# Side chains at the interface of a minibinder and a plant Gag protein

The target, a Gag protein from Pentapetalae (possibly just one domain of it): MSTSRNTFHPALTVSNIKNNIPLILEIEKVQYATWAELFKIHARSHQVIHHIIPAAPEDTEVPKREDDPKLWTTLDATVLQWIYSTISTDLLQTIIEPDATSHATWDRLHDIFQDNQNSRAVTIEQDFSHVNMEYFPNGLTYCKRLKELADQLRNVDAPVSNDRLVLQMISGFSEAYNGVGTLLRQSNPLPQFYQARSMLTLEEAGMTKRAVTGASTVVMMTGSTVYPIGFNNSGQNRNNGGGKKGGNKKNNGKNRDGSRQNGGGGGGPHSGQQQQQ

The starting minibinder, 65 residues long: MTEEELDRAINRSPNEPELQILFSLYRKYRGLVANPDLSPEVRRIARQNARKLLAAMEEELRESQ

Co-folded model of the target and the binder:
């Protein structure tokens, strides 16, 4: 073109938008932020950003439609063609409107992808709110899933505070853990998630030990080995020495148990009692 | 005008680069109109937008004479 507006406007010199925006925006992929930033950079460098993002009212340097309606229409068609060439056909069908402008099309794309992010956050939030300890083989696995969901919420810009994460952990406790749940809820401030997890696993180990000892039915008082937090760790550290273990109808599922005995003074290890008899 | 006649008229115009942009968008909408897998409503909107682009290109070609 020898004398057209093309010679004087950089946007009209773009021959292949895909050299500058080398991806196709799709409804099902989470690439909107990258696509939008590349697109904005391209639009700014070619002096057409105002076709997708209105200029501030005080900016008198930005061209207006009434200054040159033919150039405006050509530039808007140019930007619209860039949008259509960098989105999927499924997405184009979703956004097409009569008398489409670049600004209206840009806003519709933003809204679609903001709604998608919100929908994903709602779905992950529902999963997070419904995680329950009974669905997992042990407290550690339960806590790993909670942390995973919290991380997923952060990735969709809906981060979970430590307090909320700890409260959600407590809300998913089974009734056997109500004691440690009450102690955690009464803490001020609430502990960090890793501290709450440690208290849960210590209580779980203690419950396993009591189940094994309960089959023997006798408790030897040779000196307290673990104290509660109230006077040394009433619900949290009471069974600091417990680690693993035995078989009962407990859903620990690993039954294999050590067995045992009761009786005051009957031999056996720490938790051992004899009850043959 | 047919698409071939339009293409030739655009190639002779002093405003060819500007018109080629409008023509490219016009052909995008015509492709949607011709696609039977699209809903009738989407095809109708594409036809309407194509008609407006055609009118704009024809007006520009007339003014450059």
């Amino acid at each position: 073109m020898s004398t057209s507006r093309n010679t004087f406007h950089p946007a009209l010199t773009v021959s292949n938008i895909k050299n500058n925006i080398p991806l196709i925006l799709e409804i099902e992929k989470v690439q909107y932020a990258t696509w939008a930033e590349l697109f904005k950079i391209h639009a700014r460098s070619h002096q057409v950003i105002h076709h997708i993002i209105p200029a501030a009212p005080e900016d008198t340097e930005v061209p207006k439609r009434e200054d040159d309606p033919k150039l405006w229409t050509t530039l808007d068609a140019t930007v619209l063609q860039w949008i259509y060439s960098t989105i999927s056909t499924d997405l184009l069908q979703t956004i097409i409107e009569p008398d489409a402008t670049s600004h209206a099309t840009w806003d519709r794309l933003h809204d679609i992808f903001q709604d998608n992010q919100n929908s994903r956050a709602v779905t992950i939030e529902q999963d997070f709110s419904h995680v329950n300890m009974e669905y997992f083989p042990n407290g550690l696995t339960y806590c790993k899933r909670l942390k995973e969901l919290a991380d997923q919420l952060r990735n969709v810009d809906a981060p979970v505070s430590n307090d909320r994460l700890v409260l959600q952990m407590i809300s998913g406790f089974s009734e056997a853990y109500n004691g440690v749940g009450t102690l955690l809820r009464q803490s001020n401030p609430l502990p960090q998630f890793y501290q709450a997890r440690s208290m849960l696993t210590l209580e779980e180990a203690g419950m396993t030990k009591r189940a094994v000892t309960g089959a023997s039915t006798v408790v030897m008082m040779t000196g307290s080995t673990v104290y509660p937090i109230g006077f040394n760790n009433s619900g949290q550290n009471r069974n600091n020495g417990g680690g693993k273990k035995g078989g009962n109808k407990k859903n620990n599922g690993k039954n294999r148990d050590g067995s045992r005995q009761n009786g005051g003074g009957g031999g056996g290890p720490h938790s051992g009692q004899q009850q043959q008899q | 005008m047919t698409e071939e006649e339009l293409d030739r008229a655009i190639n002779r115009s002093p405003n060819e680069p500007e018109l080629q942009i409008l023509f490219s968008l016009y052909r995008k909408y015509r492709g949607l109109v011709a696609n039977p897998d699209l809903s009738p409503e989407v095809r109708r909107i594409a036809r309407q937008n194509a008609r407006k682009l055609l009118a704009a290109m024809e007006e520009e070609l007339r003014e450059s004479q």

The site is mostly helical. On the target, Lys70, Thr74, Ala77, Thr78, Gln81 and Tyr84 line a helix face, with Leu12 nearby. The surface continues over Leu92 and Gln93 into a loop made of Ile96, Glu97, Pro98 and Asp99. The binder lays its second helix along the helical face, while its third helix reaches both the target loop and target Lys70.

All structures and binding effects described here come from a structure prediction model, not from experiments. Every substitution is in the binder, and each mutant is built on and compared with the reference, meaning the best design up to that point.

## The second helix and its neighbors

The first mutant changes glutamate 16 to glutamine, at a second-helix position with no lasting target contact. Predicted affinity is essentially unchanged. Gln16 finds no partner either, although binder Leu25 picks up target Gln81. The charge here seems to matter little, and the starting design remains the reference.

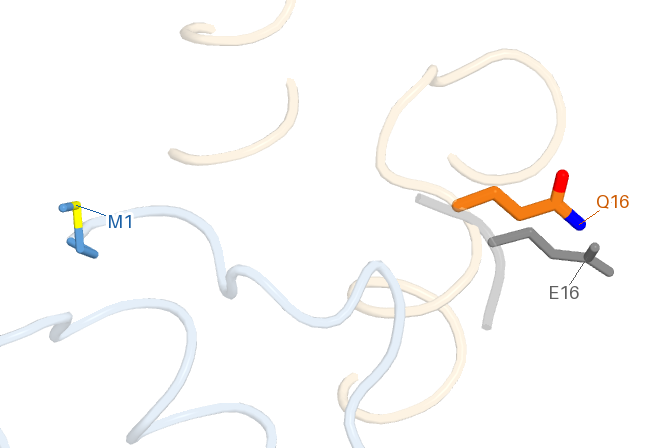
Glutamate 16 to glutamine beside target Met1, with the old side chain in gray, the new one in orange and the target in blue. In every panel, a dashed line is a polar contact in that particular model; only those that persist from model to model count as bonds in the text.

Further along that helix, isoleucine 21 to tyrosine replaces a side chain nestled against target Leu12, Ala77 and Thr78. This mutant comes out far behind in the prediction. No reliable bound arrangement emerges, so any explanation is an inference, but a large phenol ring may not fit so close to the target helix.

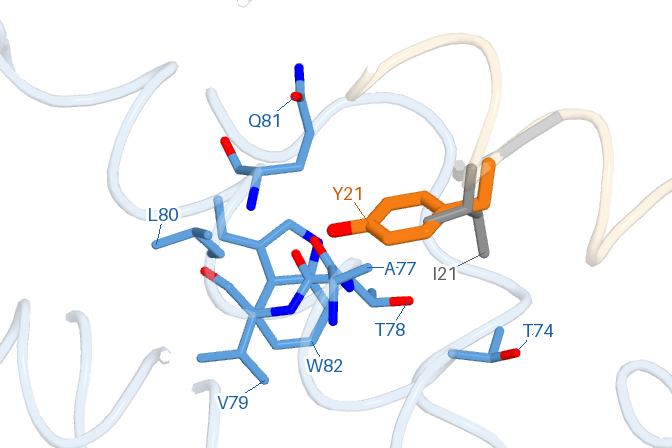
Isoleucine 21 to tyrosine, overlaid on the reference pose near target Thr74, Ala77, Thr78 and Gln81.

Leucine 32 to proline is paired with glutamate 63 to glutamine. Binder Leu32 rests on target Leu92, and Glu63, in the binder's third helix, forms a salt bridge with target Lys70. The pair is predicted to be severely damaging, and the binder's placement becomes uncertain. Proline could disrupt the second helix and glutamine lacks the charge for the bridge, so either or both may be responsible.

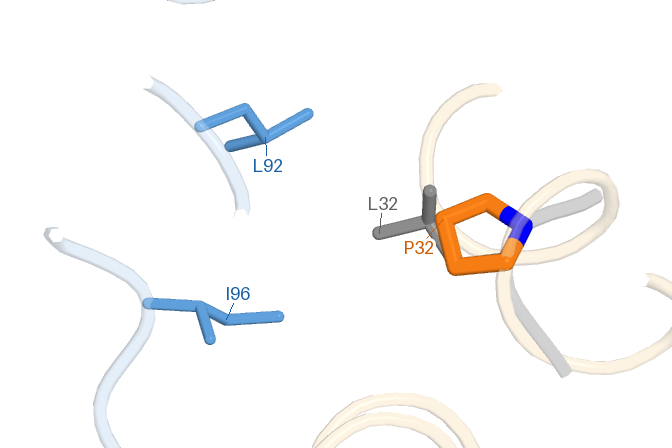
Leucine 32 to proline, superimposed on the reference pose with target Leu92 and Ile96.

Serine 24 to arginine and lysine 52 to glutamate alter polar contacts: binder Ser24 hydrogen bonds to target Gln81, and third-helix Lys52 pairs with target Asp99. Predicted affinity is lower, with no dependable geometry to inspect. Plausibly the new glutamate repels Asp99, or arginine is too long for the space serine occupies.

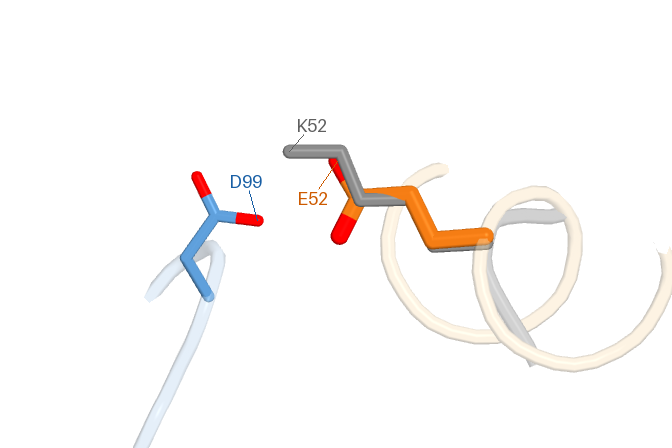
Lysine 52 to glutamate next to target Asp99.

In the middle of the second helix, leucine 25 to alanine accompanies lysine 28 to arginine. Both original residues touch target Tyr84, and the leucine also covers target Ala77. The combination is computed to be strongly unfavorable. The model cannot settle on a complex. Alanine probably gives up useful nonpolar surface, though the bulkier charged tip of arginine may also contribute.

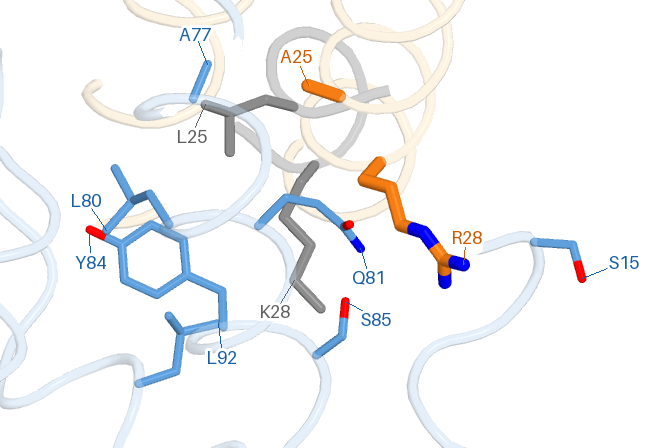
Leucine 25 to alanine and lysine 28 to arginine, with target Ala77, Gln81 and Tyr84.

The next mutant combines proline 14 to threonine, tyrosine 29 to isoleucine and isoleucine 45 to threonine. Pro14, in a binder loop, only grazes target Ser4. Binder Tyr29 hydrogen bonds to target Tyr84 and leans on it and Ile96, while binder Ile45 lies across target Ile96, Glu97 and Pro98. Predicted affinity is much lower, and the binding mode is unresolved. Losing the tyrosine's ring and hydroxyl while making position 45 more polar could loosen both helices, but the effects cannot be separated.

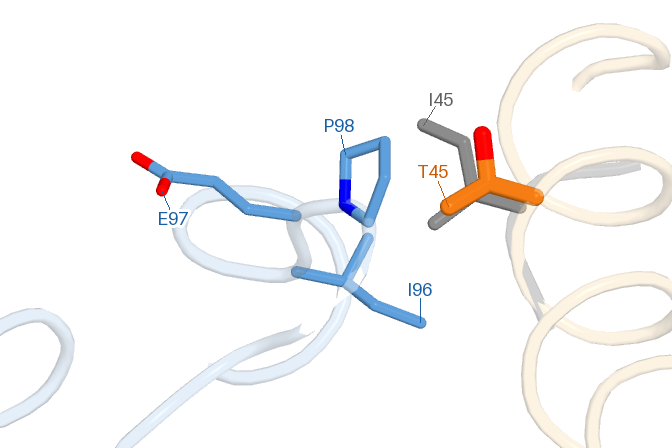
Isoleucine 45 to threonine, placed on the reference pose by target Ile96, Glu97 and Pro98.

Isoleucine 21 to methionine with leucine 25 to phenylalanine keeps both positions hydrophobic. The original side chains meet at target Ala77, with the isoleucine also reaching target Leu12 and Thr78, and the leucine target Tyr84. In the prediction, this mutant falls far behind. It yields no trustworthy complex, which suggests that shape matters here as well as hydrophobicity.

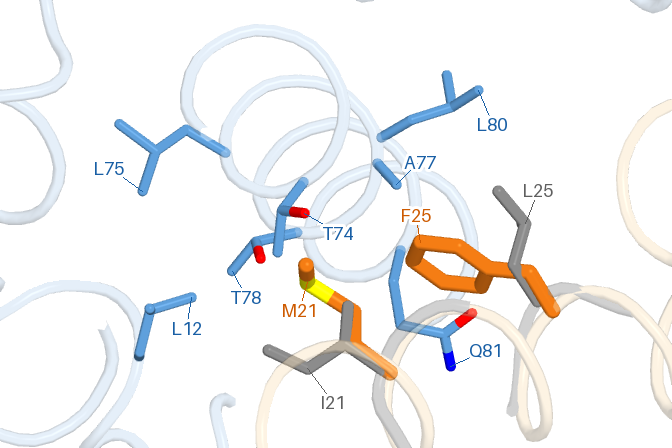
Isoleucine 21 to methionine and leucine 25 to phenylalanine, overlaid on the reference pose near target Leu12, Ala77 and Gln81.

Around the start of the second helix, serine 13 to threonine joins glutamate 16 to phenylalanine and glutamate 18 to phenylalanine. Of these binder residues, only Glu18 has a steady partner, target Thr74. The set is computed to be unfavorable. With the placement in doubt, contacts offer no explanation.

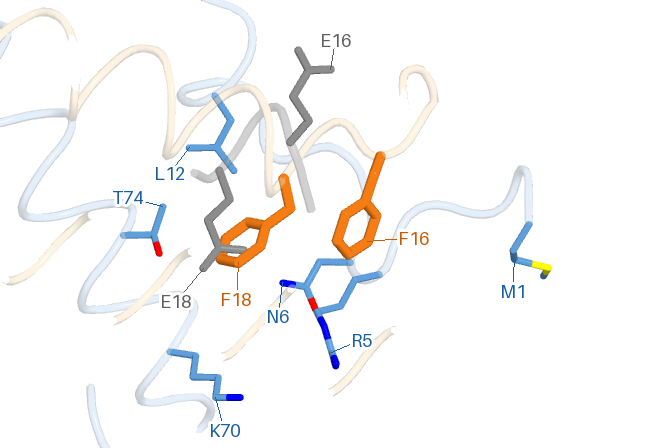
Glutamate 16 to phenylalanine and glutamate 18 to phenylalanine, with target Arg5, Leu12, Lys70 and Thr74.

## The target helix from Lys70 to Tyr84

Lysine 28 to phenylalanine, still on the starting design, replaces a side chain lying against target Tyr84. Predicted affinity is much higher, and this mutant becomes the reference. Binder Phe28 contacts both Gln81 and Tyr84 of the target, and its ring probably covers them better than a flexible, charged chain can.

The binder also shifts. Its Leu25 gains target Gln81, and its Ser39 makes a backbone hydrogen bond with target Gln93. Meanwhile binder Glu18 leaves target Thr74, and binder Ile21 leaves target Ala77 and Thr78.

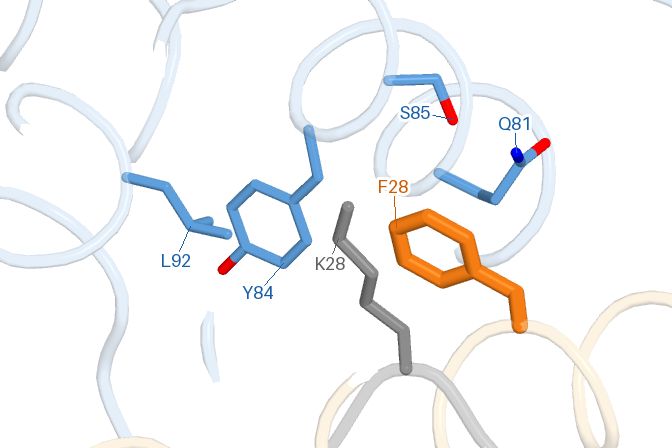
Lysine 28 to phenylalanine among target Gln81, Tyr84, Ser85 and Leu92.

With Phe28 in place, glutamate 18 to valine is combined with glutamate 60 to methionine. Binder Glu18 now lacks a stable contact, whereas third-helix Glu60 forms a salt bridge with target Lys70. The changes are predicted to be highly damaging, leaving no well-defined complex. Loss of the charge pair is a reasonable suspect, though valine is also a poor helix former.

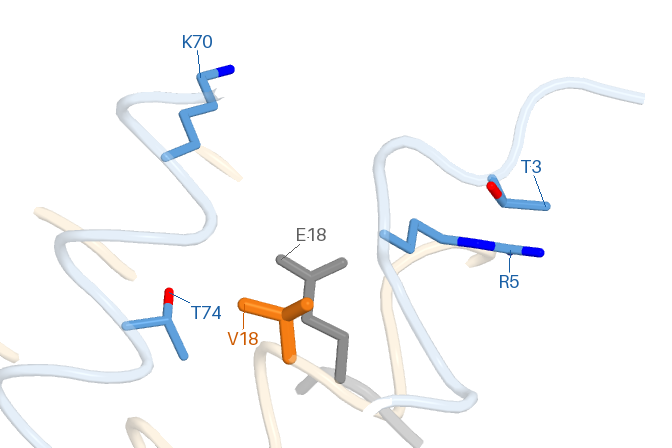
Glutamate 18 to valine near target Arg5, Lys70 and Thr74.

Leucine 25 to phenylalanine, phenylalanine 28 to lysine and tyrosine 29 to histidine together rework the center of the interface. In the reference, the leucine touches target Ala77 and Gln81, the phenylalanine Gln81 and Tyr84, and the tyrosine Tyr84. The mutant comes out a long way behind in the prediction and cannot be placed reliably. Undoing Phe28 likely accounts for some of this, but the other substitutions may add to it.

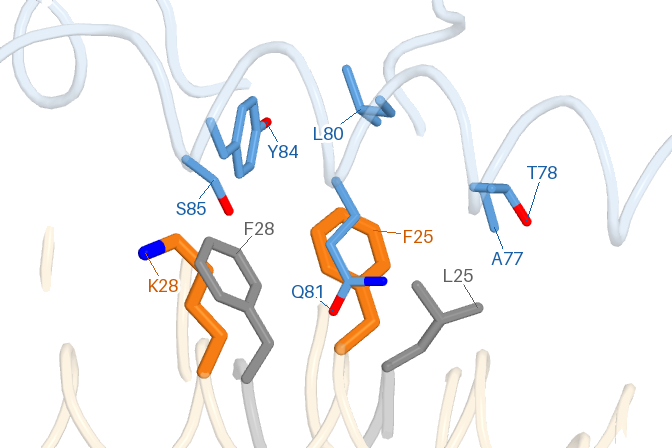
Leucine 25 to phenylalanine and phenylalanine 28 to lysine, facing target Ala77, Gln81 and Tyr84.

Another mutant takes leucine 25 to tyrosine and glutamate 63 to valine. The leucine sits on target Ala77 and Gln81, and the glutamate pairs with target Lys70. Predicted affinity drops sharply. The binder moves so that its Tyr25 meets target Thr78 and Gln81 and its Phe28 adds target Ser85, while its Val63 holds no steady contact. The larger ring may displace the helix, and the missing salt bridge may compound that.

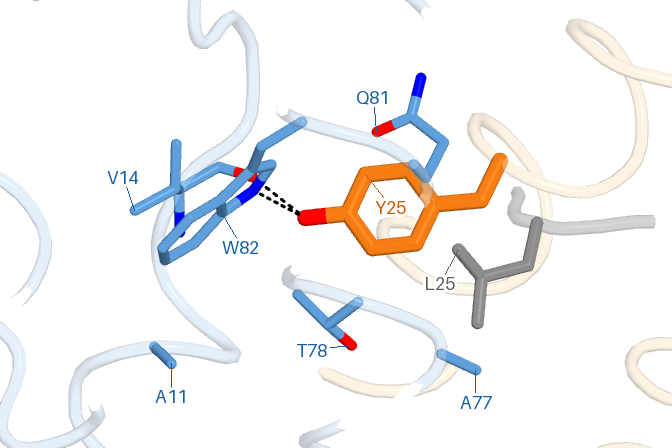
Leucine 25 to tyrosine with target Ala77, Thr78, Gln81 and Trp82.

## Around target Gln93 and along the helical face

Serine 39 to threonine, glutamate 41 to arginine and valine 42 to serine lie where a binder loop enters the third helix. Binder Ser39 has its backbone hydrogen bond with target Gln93, binder Glu41 has no regular partner, and binder Val42 touches target Gln93 and Ile96. This mutant comes out ahead in the prediction and is the new reference.

Binder Arg41 forms a salt bridge with target Glu97 and hydrogen bonds to the backbone of target Ile96. Binder Thr39 keeps the backbone bond and adds hydrogen bonding and packing with Gln93, while Ser42 only brushes the valine's former partners. Reversing the charge near an acidic loop is an attractive explanation, although no mutant isolates it.

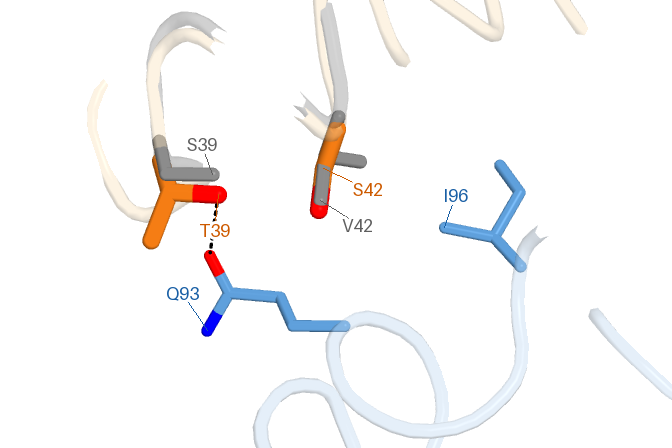
Serine 39 to threonine and valine 42 to serine beside target Gln93 and Ile96.

Isoleucine 21 to proline comes with threonine 39 to serine. By now the isoleucine contacts target Phe8 and Leu12, while the threonine engages target Gln93. The pair is predicted to be advantageous, and both substitutions enter the reference. Binder Pro21 retains Leu12, and binder Ser39 preserves the hydrogen bonding without the packing. These contacts do not explain the gain. Proline is often tolerated near the start of a helix, and a compact residue may suit this spot better than tyrosine or methionine, though those were tried before the binder shifted.

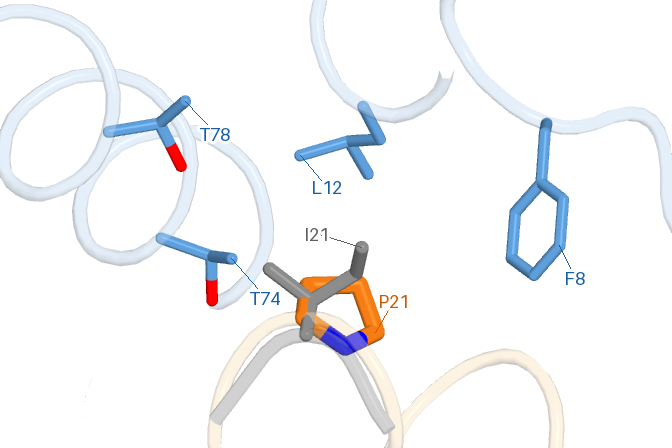
Isoleucine 21 to proline with target Phe8, Leu12, Thr74 and Thr78.

Leucine 25 to lysine, made alone, changes the residue lying on target Ala77 and Gln81. It is computed to be very unfavorable, and no convincing complex forms. Burying a charge against alanine is probably costly. Together with the alanine, phenylalanine and tyrosine mutants, which all carry other changes, this suggests a need for a medium-sized nonpolar side chain.

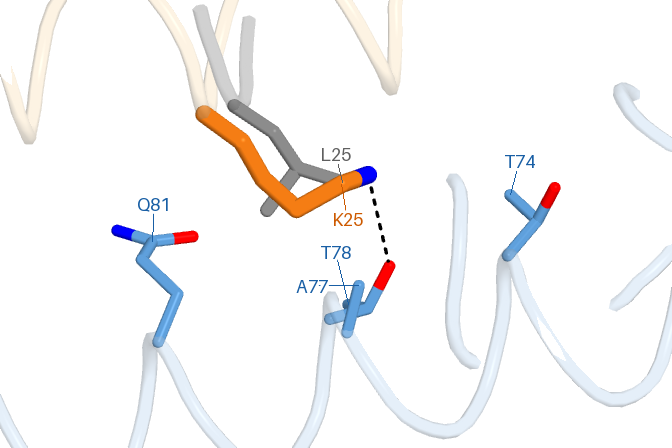
Leucine 25 to lysine opposite target Thr74, Ala77, Thr78 and Gln81.

Leucine 38 to proline alters a binder loop residue that rests against target Gln93. Predicted affinity is lower. Pro38 hardly reaches Gln93, and binder Ser39 loses a hydrogen bond to it. Further away, binder Phe28 loses target Gln81, binder Pro21 trades target Leu12 for Thr74, and binder Glu18 and Leu22 gain target Thr74 and Thr73, respectively. A stiffer loop may change how the whole second helix sits.

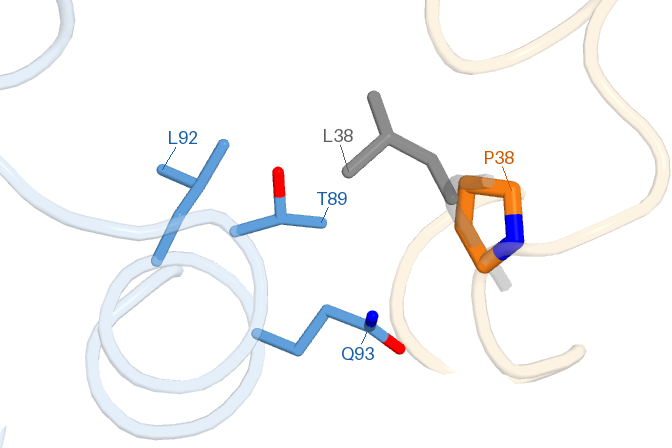
Leucine 38 to proline near target Thr89, Leu92 and Gln93.

In the third helix, serine 42 to valine is paired with asparagine 49 to histidine. The serine skims target Gln93 and Ile96, and the asparagine has no persistent contact in this reference. The pair is predicted to be tolerated, with no real change, so the reference stays.

Binder Val42 packs against target Leu92, Gln93 and Ile96, and binder His49 touches target Pro98 and hydrogen bonds to the Glu97 backbone. Binder Arg41 and Lys52 gain bonds to the target backbone at Gln93 and Pro98. However, binder Leu38 moves from target Gln93 to Thr89, and binder Ser39 loses its backbone bond, so gains and losses may cancel.

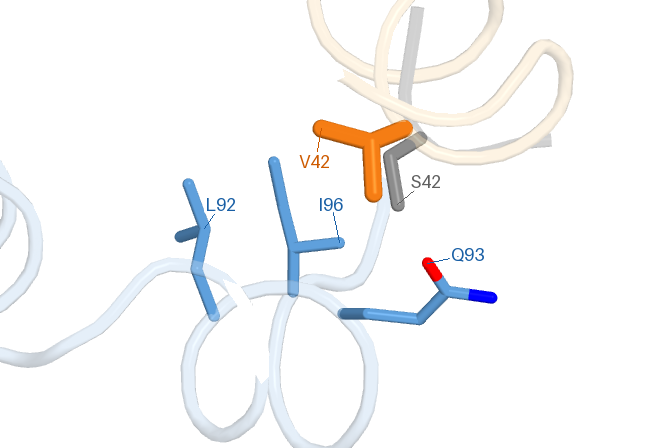
Serine 42 to valine with target Leu92, Gln93 and Ile96.

## The interface as a whole

The best design carries isoleucine 21 to proline, lysine 28 to phenylalanine, glutamate 41 to arginine and valine 42 to serine. It comes out far ahead of the start in the prediction, with a confidently modelled interface.

Its sequence: MTEEELDRAINRSPNEPELQPLFSLYRFYRGLVANPDLSPRSRRIARQNARKLLAAMEEELRESQ

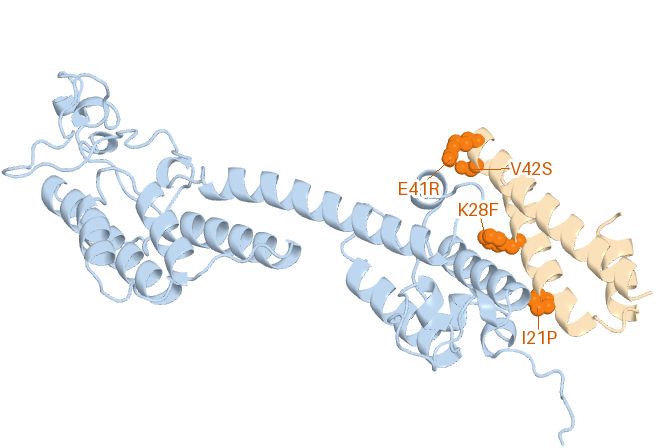
The final complex, with the target in pale blue, the binder in pale orange and side chains that differ from the start as orange spheres.

The predictions favor a binder with a closely fitted, largely nonpolar second helix: Leu25 on target Ala77 and Gln81, Phe28 on target Gln81 and Tyr84, Tyr29 on target Tyr84, and Leu32 on target Leu92. Phe28 is the only gain traced to a single substitution. A compact residue at binder position 21 appears to suit target Leu12.

Around that core, they favor binder Leu38 and a small hydroxyl side chain at position 39 against target Gln93, with binder Ile45 across the target loop. Complementary charges complete the surface, with binder Arg41, Lys52 and Glu60 facing target Glu97, Asp99 and Lys70, respectively, though the evidence for these comes from combined substitutions.

The predictions argue most directly against tyrosine at binder position 21, lysine at 25 and proline at 38. With less certainty, they also disfavor alanine or aromatic rings at 25, proline at 32, and removing the charges that face target Lys70 and Asp99.